Client: The target is a cupredoxin domain-containing protein from Alicyclobacillus, and the binder is a 64-residue minibinder.
Target sequence: MHRKPPFLKIAQVFIPPLISLMLWGCMSMVSLRMDSGHVASLQIPPVWAQTNVRIVLRDGGIQPVQIETAAGEAVHLTVVNEGLQVHNLVIPDFYVFLPNLSAGEQTTASFTPSRAGRFPYYSDKAVNGRRQPEPGMQGTLIVR
Starting design: QPPRTAEEYVEEIKRYFEERGLTATLTETPQDEDGPVTFDFERDGTTVRKDRDSAAYMLSYLQQ

Here is the predicted structure of the unmutated complex.
Amino acid sequence: MHRKPPFLKIAQVFIPPLISLMLWGCMSMVSLRMDSGHVASLQIPPVWAQTNVRIVLRDGGIQPVQIETAAGEAVHLTVVNEGLQVHNLVIPDFYVFLPNLSAGEQTTASFTPSRAGRFPYYSDKAVNGRRQPEPGMQGTLIVR
Amino acid sequence: QPPRTAEEYVEEIKRYFEERGLTATLTETPQDEDGPVTFDFERDGTTVRKDRDSAAYMLSYLQQ
Repeated sequence: MHRKPPFLKIAQVFIPPLISLMLWGCMSMVSLRMDSGHVASLQIPPVWAQTNVRIVLRDGGIQPVQIETAAGEAVHLTVVNEGLQVHNLVIPDFYVFLPNLSAGEQTTASFTPSRAGRFPYYSDKAVNGRRQPEPGMQGTLIVR
Repeated sequence: QPPRTAEEYVEEIKRYFEERGLTATLTETPQDEDGPVTFDFERDGTTVRKDRDSAAYMLSYLQQ
């Protein structure tokens, strides 16, 4: 009953400037080819497969430190805190803001990135009233 | 006072973007009898699902 049409149609006006960046991003396919020996997922995930990513937080650590996906492809995160301190996960460029996780807790999130590029994700904490990334707990989301 | 609902956080997020002249939509997802109320946030082709807690944190992050 609460199906509402997306409002996206109006925002399309800025597409042209980003197209050339996407072409450059496609050259990173070369790195996928180069690495056929030690990663069983040499191929790009199936067009239709959702990207499912498990992020593990530890005190001063985050794994993986890099995630690759595609614009328009849904990403399903599972985030688990294996550390002893409280941690979270944020991807501000895509409005992903997960609440604090106590030791051993986990949570999930779903989002679809809109544009190609390299975007930080990290655990943050408030320092003097401002959120700052925790040292050693940052990674890069690469969207092609 | 009772804690704010998902709907209340979503209205504050809408206001945040409206006050800045920015477009964003939040659309309630189809409801499950046993599930929490959720919304799909959408801006510039990005979508992300929000429940009460993630909407609350988003608002806090935006307002800092």
Everything said here about structure and binding is a computed prediction, not a laboratory measurement. The first candidate makes two edits to the binder, K50->S in strand 3 and M58->W in helix 2. How does it compare with the starting design?

Consultant: It is predicted to destabilize the complex severely, so the starting design remains the working design. There, binder K50 hydrogen-bonds through its side chain to the backbone of target Y95, while binder M58 packs against target Y95 and F97. With both edits in place, the model finds no placement it can trust. Serine is probably too short to replace lysine's reach, and tryptophan is much bulkier than methionine, but the pair cannot show which edit does the harm.

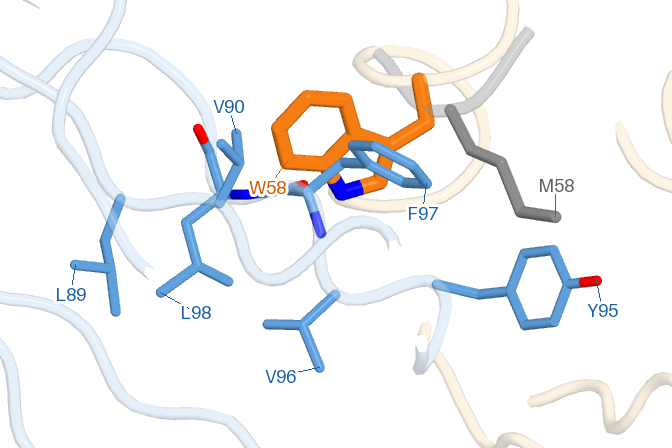
Binder M58->W, laid onto the earlier design's pose, near target L89, V90, Y95, V96, F97 and L98; old side chain gray, new one orange, target residues blue. In every panel, a dashed line is a polar contact in that particular model; some don't hold up in repeat predictions, and the text doesn't count them.

Client: Next is a single edit in helix 1 of the binder, F17->M. Does it help or hurt?

Consultant: It ranks far worse, and the working design is unchanged. Binder F17 only grazes target Y95 to begin with, yet the methionine version has no dependable docked arrangement. So small a contact does not explain so large a drop. F17 may matter more to the binder's own fold than to the interface, though the contacts cannot confirm that.

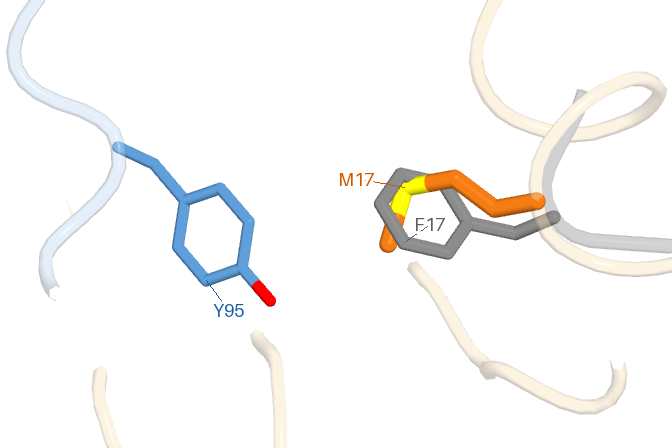
Binder F17->M, laid onto the earlier design's pose, with target Y95.

Client: What about E42->M, in strand 2 of the binder?

Consultant: Binding is predicted to be badly impaired, and the edit is dropped. Binder E42 has no lasting contact with the target, so no interaction is visibly lost. Even so, the model cannot place the methionine variant reliably. The edit swaps a charged side chain for a greasy one, but the contacts leave the result unexplained.

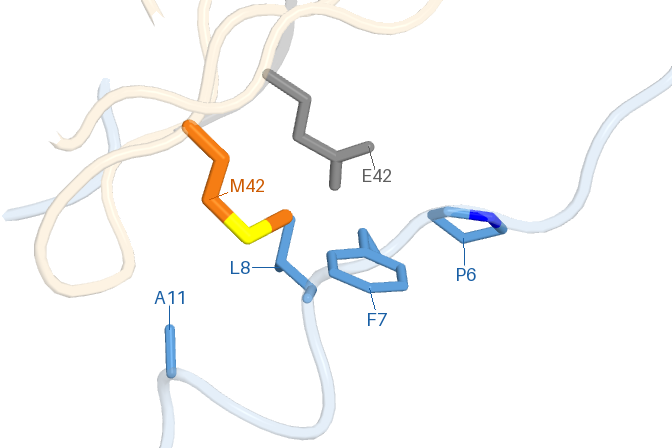
Binder E42->M, laid onto the earlier design's pose, with target P6, F7, L8 and A11.

Client: The next candidate returns to two earlier positions with different residues: K50->H and M58->F. Where does it land?

Consultant: It ranks better than the starting design and becomes the working design, with both edits carried forward. H50 keeps the side-chain hydrogen bond to the backbone of target Y95, and F58 still packs on target Y95 and F97. The binder shifts somewhat: its T46 now also packs on Y95, while its Y57 no longer packs on target L98. An aromatic ring at 58 plausibly suits the two aromatic target residues, but the edits came together, so neither can claim the gain.

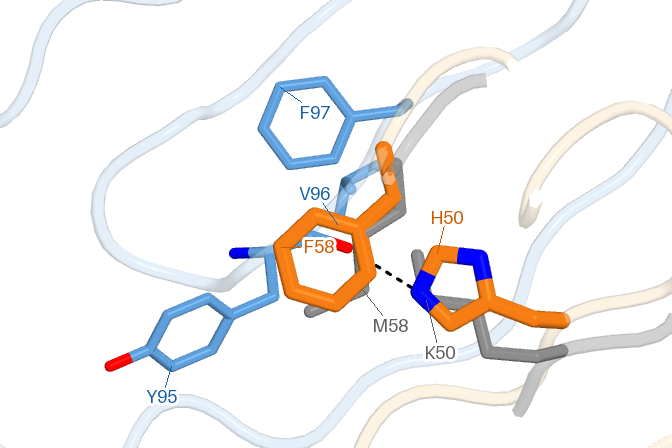
Binder M58->F and K50->H, with target Y95, V96 and F97.

Client: From that working design, take S54->W/F58->L, both in helix 2. What is predicted?

Consultant: A much less stable complex, so H50 and F58 stay and this pair is rejected. Binder S54 sits close to target F97 and P99 but makes only slight contact, whereas F58 packs on target Y95 and F97. After the edits, no credible docking remains. The large tryptophan may crowd the loop, and leucine gives up the aromatic ring; the two effects cannot be separated.

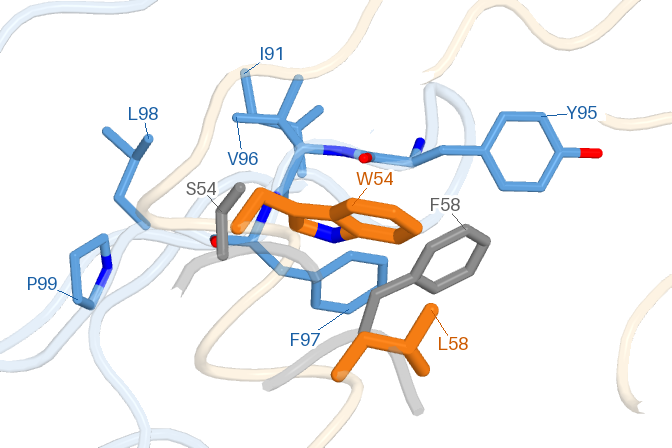
Binder S54->W and F58->L, laid onto the earlier design's pose, with target I91, Y95, V96, F97, L98 and P99.

Client: Now H50->Q alone, in strand 3. Glutamine can also hydrogen-bond, so does it serve?

Consultant: No, it ranks far worse, and histidine stays. Q50 does form a hydrogen bond, but to the backbone of target F97 instead of Y95, and it packs on target L98. The binder shifts with it. T46 loses its packing on Y95 and its hydrogen bond to the backbone of target S114, and D53 loses its packing on target P99. The likely lesson is that hydrogen-bonding ability alone is not enough at 50, because the new partner comes with losses nearby.

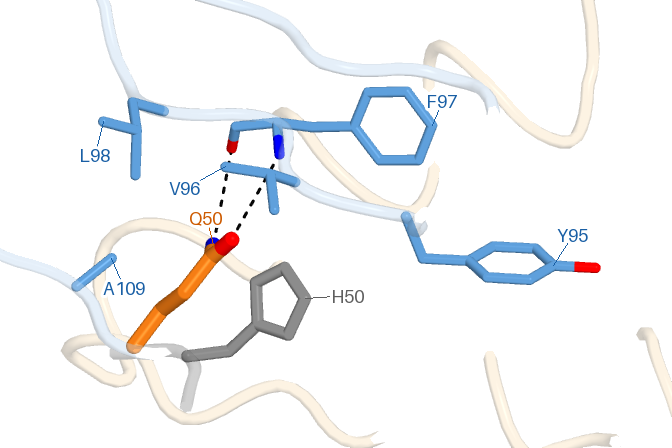
Binder H50->Q, with the old binder laid onto the new pose, and target Y95, V96, F97, L98 and A109.

Client: Consider R49->S/H50->A, neighbors in strand 3.

Consultant: This candidate is predicted to impair binding heavily, and the working design stands. Binder R49 pairs with target S110 backbone to backbone, and H50 reaches the backbone of Y95 with its side chain. The double variant yields no convincing pose. Alanine has no side-chain group able to make H50's hydrogen bond, which probably contributes, but the share owed to R49->S is unknown.

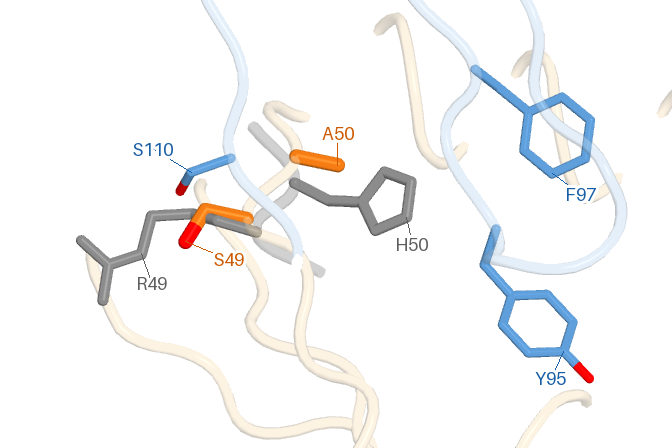
Binder R49->S and H50->A, with target Y95, F97 and S110.

Client: And H50->E, which puts an acidic residue at the same position?

Consultant: The complex is predicted to be strongly destabilized, so H50 is kept. Its hydrogen bond to the backbone of target Y95 has no reliable counterpart in the glutamate version, for which the model cannot settle on a docking. Glutamate is negatively charged, unlike the lysine or histidine that work here, and that difference may be part of the problem.

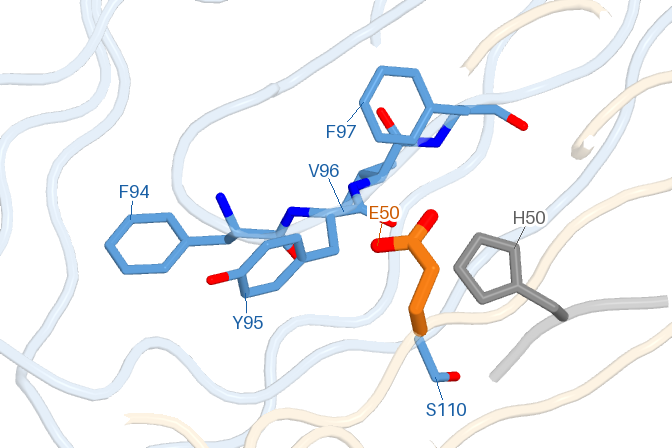
Binder H50->E, laid onto the earlier design's pose, with target F94, Y95, V96, F97 and S110.

Client: The next candidate pairs F41->P in strand 2 with F58->Y in helix 2. How does it fare?

Consultant: Far worse than the working design, which is retained. P41 still packs on target Y95, and Y58 still packs on Y95 and F97, but the binder as a whole docks differently. Listing the same partners therefore does not mean keeping the same interface. Proline is a poor fit for most strands because its backbone cannot donate a hydrogen bond, a possible cause, though F58->Y is also in play.

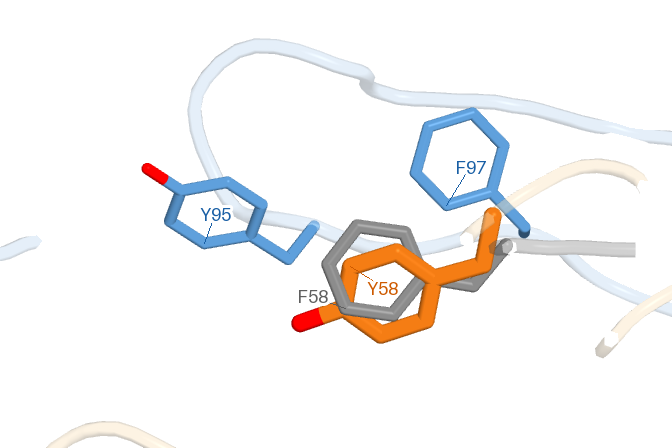
Binder F58->Y, with target Y95 and F97.

Client: Try V48->A in strand 3, which trims the side chain.

Consultant: This edit is predicted to improve binding, and A48 joins H50 and F58 in the working design. Valine packs on target Y95, V96 and F111; alanine keeps only the contact with Y95. Meanwhile, binder S54 gains a side-chain hydrogen bond to the backbone of target F97. Fewer contacts at 48 go with a better rank, so a smaller side chain may simply fit more comfortably here.

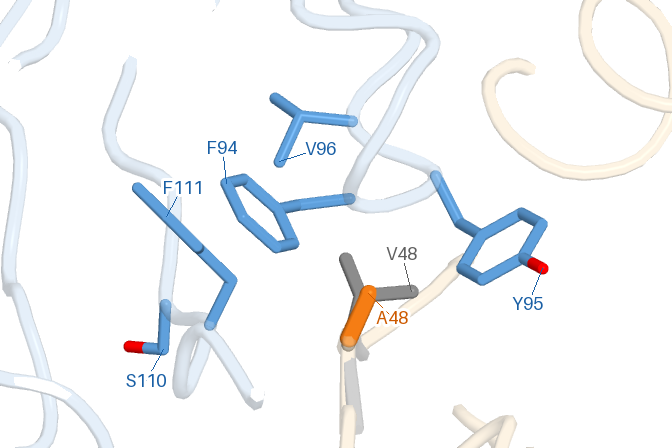
Binder V48->A, with target F94, Y95, V96, S110 and F111.

Client: Then what of the opposite move at that position, A48->L?

Consultant: It ranks far worse, and alanine stays. The modest packing of A48 on target Y95 gives way to a variant with no trustworthy placement. Leucine is larger than both valine and alanine, so this result and the previous one together suggest that bulk is unwelcome at 48.

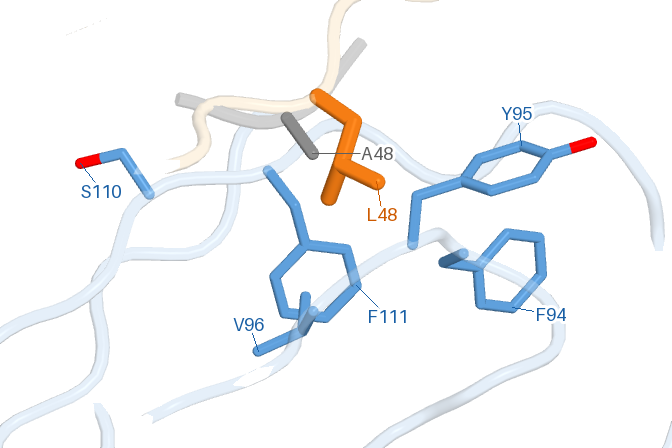
Binder A48->L, laid onto the earlier design's pose, with target F94, Y95, V96, S110 and F111.

Client: Next, two neighbors in helix 2 change together: Y57->L/F58->W.

Consultant: The pair is predicted to impair binding, though less drastically than many of the edits so far, and it is not adopted. In the working design, Y57 hydrogen-bonds to target N88, D124 and R131 and packs on V90, F97, L98 and R131. L57 keeps only packing on F97 and R131, while W58 still packs on Y95 and F97.

Elsewhere, H50 packs on Y95, S54 packs on F97 and Y61 hydrogen-bonds to D124. Against that, R43 loses its packing on Y95, R49 its backbone pairing with S110, and S54 its hydrogen bond to F97. Leucine cannot make side-chain hydrogen bonds, a likely part of the cost, but the tryptophan's effect is not isolated.

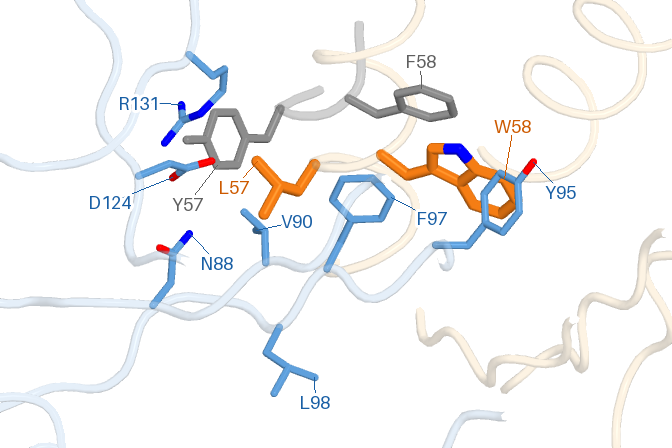
Binder Y57->L and F58->W, with target N88, V90, Y95, F97, L98, D124 and R131.

Client: Move to the end of the binder: Y61->L in helix 2 with Q64->L in the final loop.

Consultant: A large destabilization is predicted, so both original residues remain. Y61 packs on target P92 and F97, and Q64 only brushes target R131. With two leucines, the model offers no firm docking. Leucine is greasy but lacks tyrosine's aromatic ring, which may matter beside F97; the contribution of Q64->L cannot be told apart.

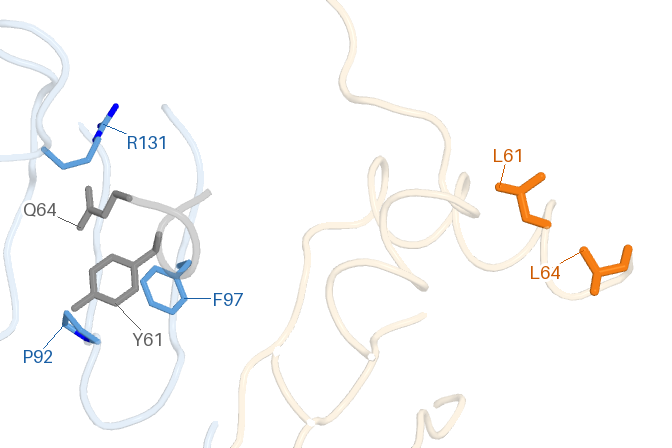
Binder Y61->L and Q64->L, laid onto the earlier design's pose, with target P92, F97 and R131.

Client: Is S54->N, a small polar swap in helix 2, tolerated?

Consultant: Not according to the predictions: it ranks far worse, and S54 is kept. Curiously, N54 makes the same listed contact as serine, a side-chain hydrogen bond to the backbone of target F97. The contacts do not explain the drop. Asparagine is somewhat larger than serine, but whether that is the reason remains open.

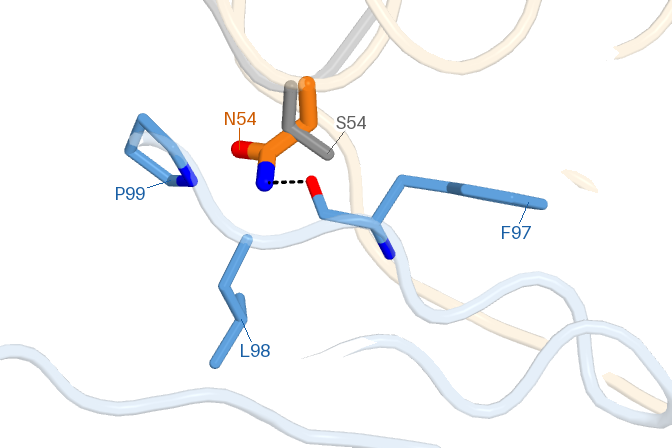
Binder S54->N, with target F97, L98 and P99.

Client: What does T47->R do in strand 3?

Consultant: Almost nothing to the ranking: predicted binding is about the same, and the edit is not carried forward. The contacts do change. T47 pairs with target T112 backbone to backbone and also hydrogen-bonds to it, whereas R47 pairs through its backbone with target S110. The binder shifts, and S54 loses its hydrogen bond to F97. Gains and losses seem to balance, so this position looks forgiving of a long, charged residue.

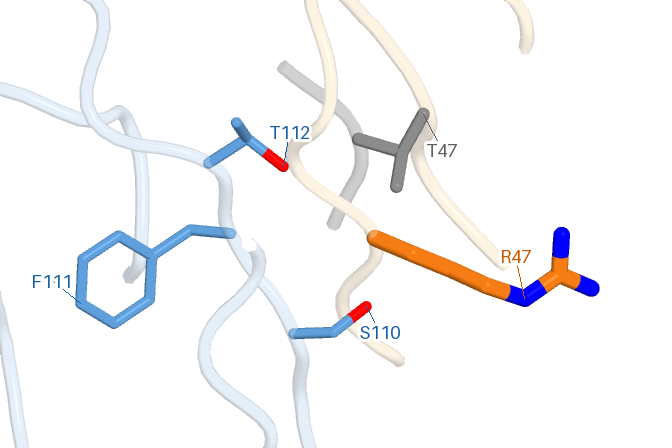
Binder T47->R, with target S110, F111 and T112.

Client: F41->Y in strand 2 adds only a hydroxyl group. Does that matter?

Consultant: Yes, binding is predicted to suffer badly, and F41 stays. Tyrosine still packs on target Y95, as phenylalanine does, but binder T46 loses its hydrogen bond to the backbone of target S114. The added polar hydroxyl may sit poorly in this spot and disturb its surroundings.

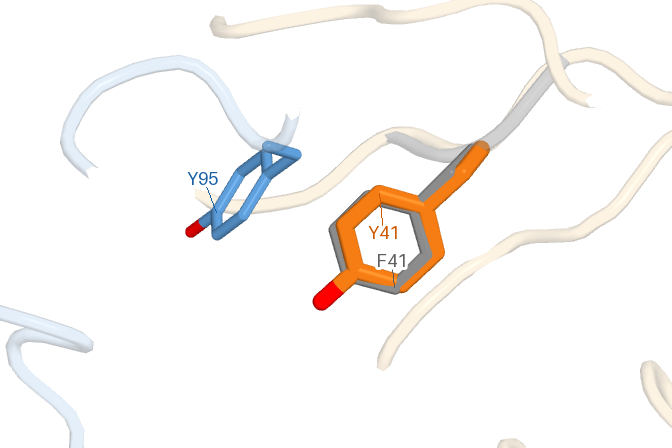
Binder F41->Y, with the old binder laid onto the new pose, and target Y95.

Client: The same kind of change can be tested alone in helix 2: F58->Y.

Consultant: This one ranks worse, by a clear but not extreme margin, and phenylalanine is retained. Y58 packs on target Y95 and F97 just as F58 does. The binder shifts, and the backbone of its D44 gains a hydrogen bond to target S114, which evidently does not compensate. The hydroxyl is the only chemical difference, so a purely greasy ring appears to suit 58 better.

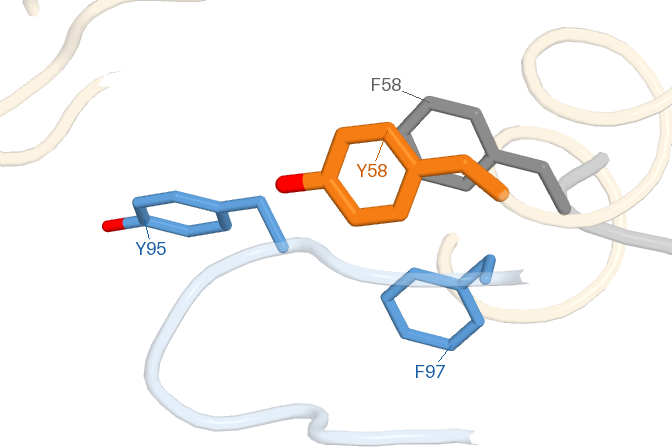
Binder F58->Y, with target Y95 and F97.

Client: Finally for helix 2, Y57->R. Target R131 is close by, so what happens?

Consultant: The edit is predicted to stabilize the complex, and R57 enters the working design. Tyrosine's hydrogen bonds to target N88, D124 and R131 disappear, as does its packing on V90, L98 and R131. Arginine packs on F97 and hydrogen-bonds to the backbone of L98 and to N100. S54 also loses its hydrogen bond to F97.

R57 lies near R131, and two positive charges should repel, so the gain comes despite that. Arginine's length and polarity may let it use the loop around L98 and N100 well, but the contacts do not fully settle why the trade pays.

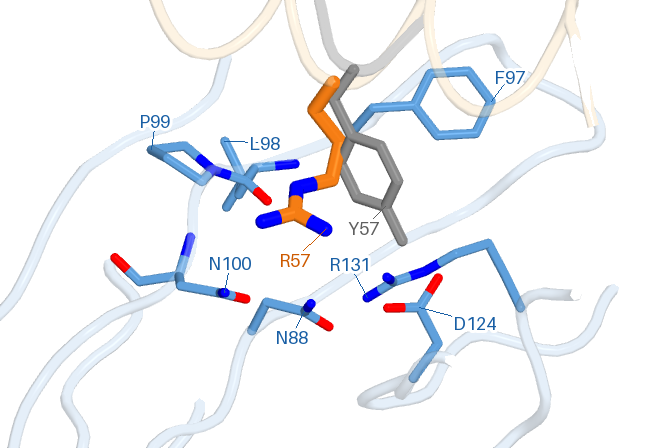
Binder Y57->R, with target N88, F97, L98, P99, N100, D124 and R131.

Client: Which design stands at the end?

Consultant: The overall best is the last working design, which carries K50->H, M58->F, V48->A and Y57->R. It ranks far better than the starting design.
Final design: QPPRTAEEYVEEIKRYFEERGLTATLTETPQDEDGPVTFDFERDGTTARHDRDSAARFLSYLQQ

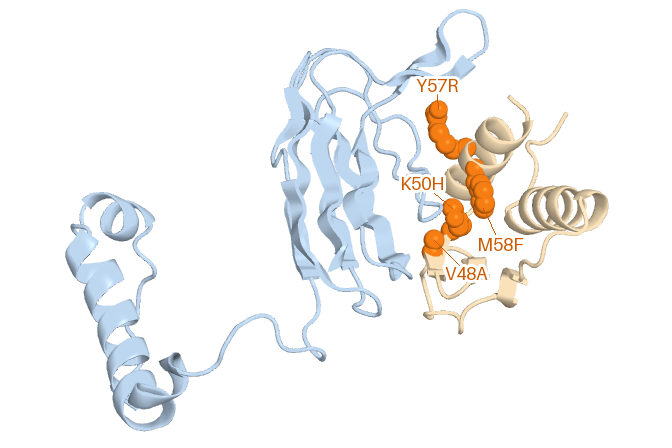
The whole final complex, target pale blue and binder pale orange, with the side chains that differ from the start as orange spheres.

Client: What, then, does this target want from a binder?

Consultant: The predictions favor a greasy, aromatic grip on target Y95 and F97, framed by well-placed hydrogen bonds. Binder F41 and F58 supply the rings, and both do better without a tyrosine hydroxyl. Y61 packs on P92 and F97 and seems worth keeping, though it was tested only alongside Q64.

Position 48, facing Y95, favors a small residue: alanine ranks above valine, and leucine does badly. Position 50 favors histidine, with lysine workable in the starting design; both reach the backbone of Y95. Glutamine and glutamate there should be avoided, and serine and alanine also look poor, though each of those came with another edit.

At 57, arginine is preferred over tyrosine for its contacts with F97, L98 and N100, even near R131. Position 54 is best left as serine, although its hydrogen bond to F97 is dispensable, since the final design lacks it. Along the strand edge, T47 and R49 pair with target T112 and S110; 47 tolerates arginine, while 49 was never tested alone. T46 bonds to S114 and R43 to Y95, but neither was edited, so their importance is only suggested.

Last, F17 and E42 barely involve the target, yet changing either to methionine is predicted to be very costly. Having few contacts does not make a position safe to change.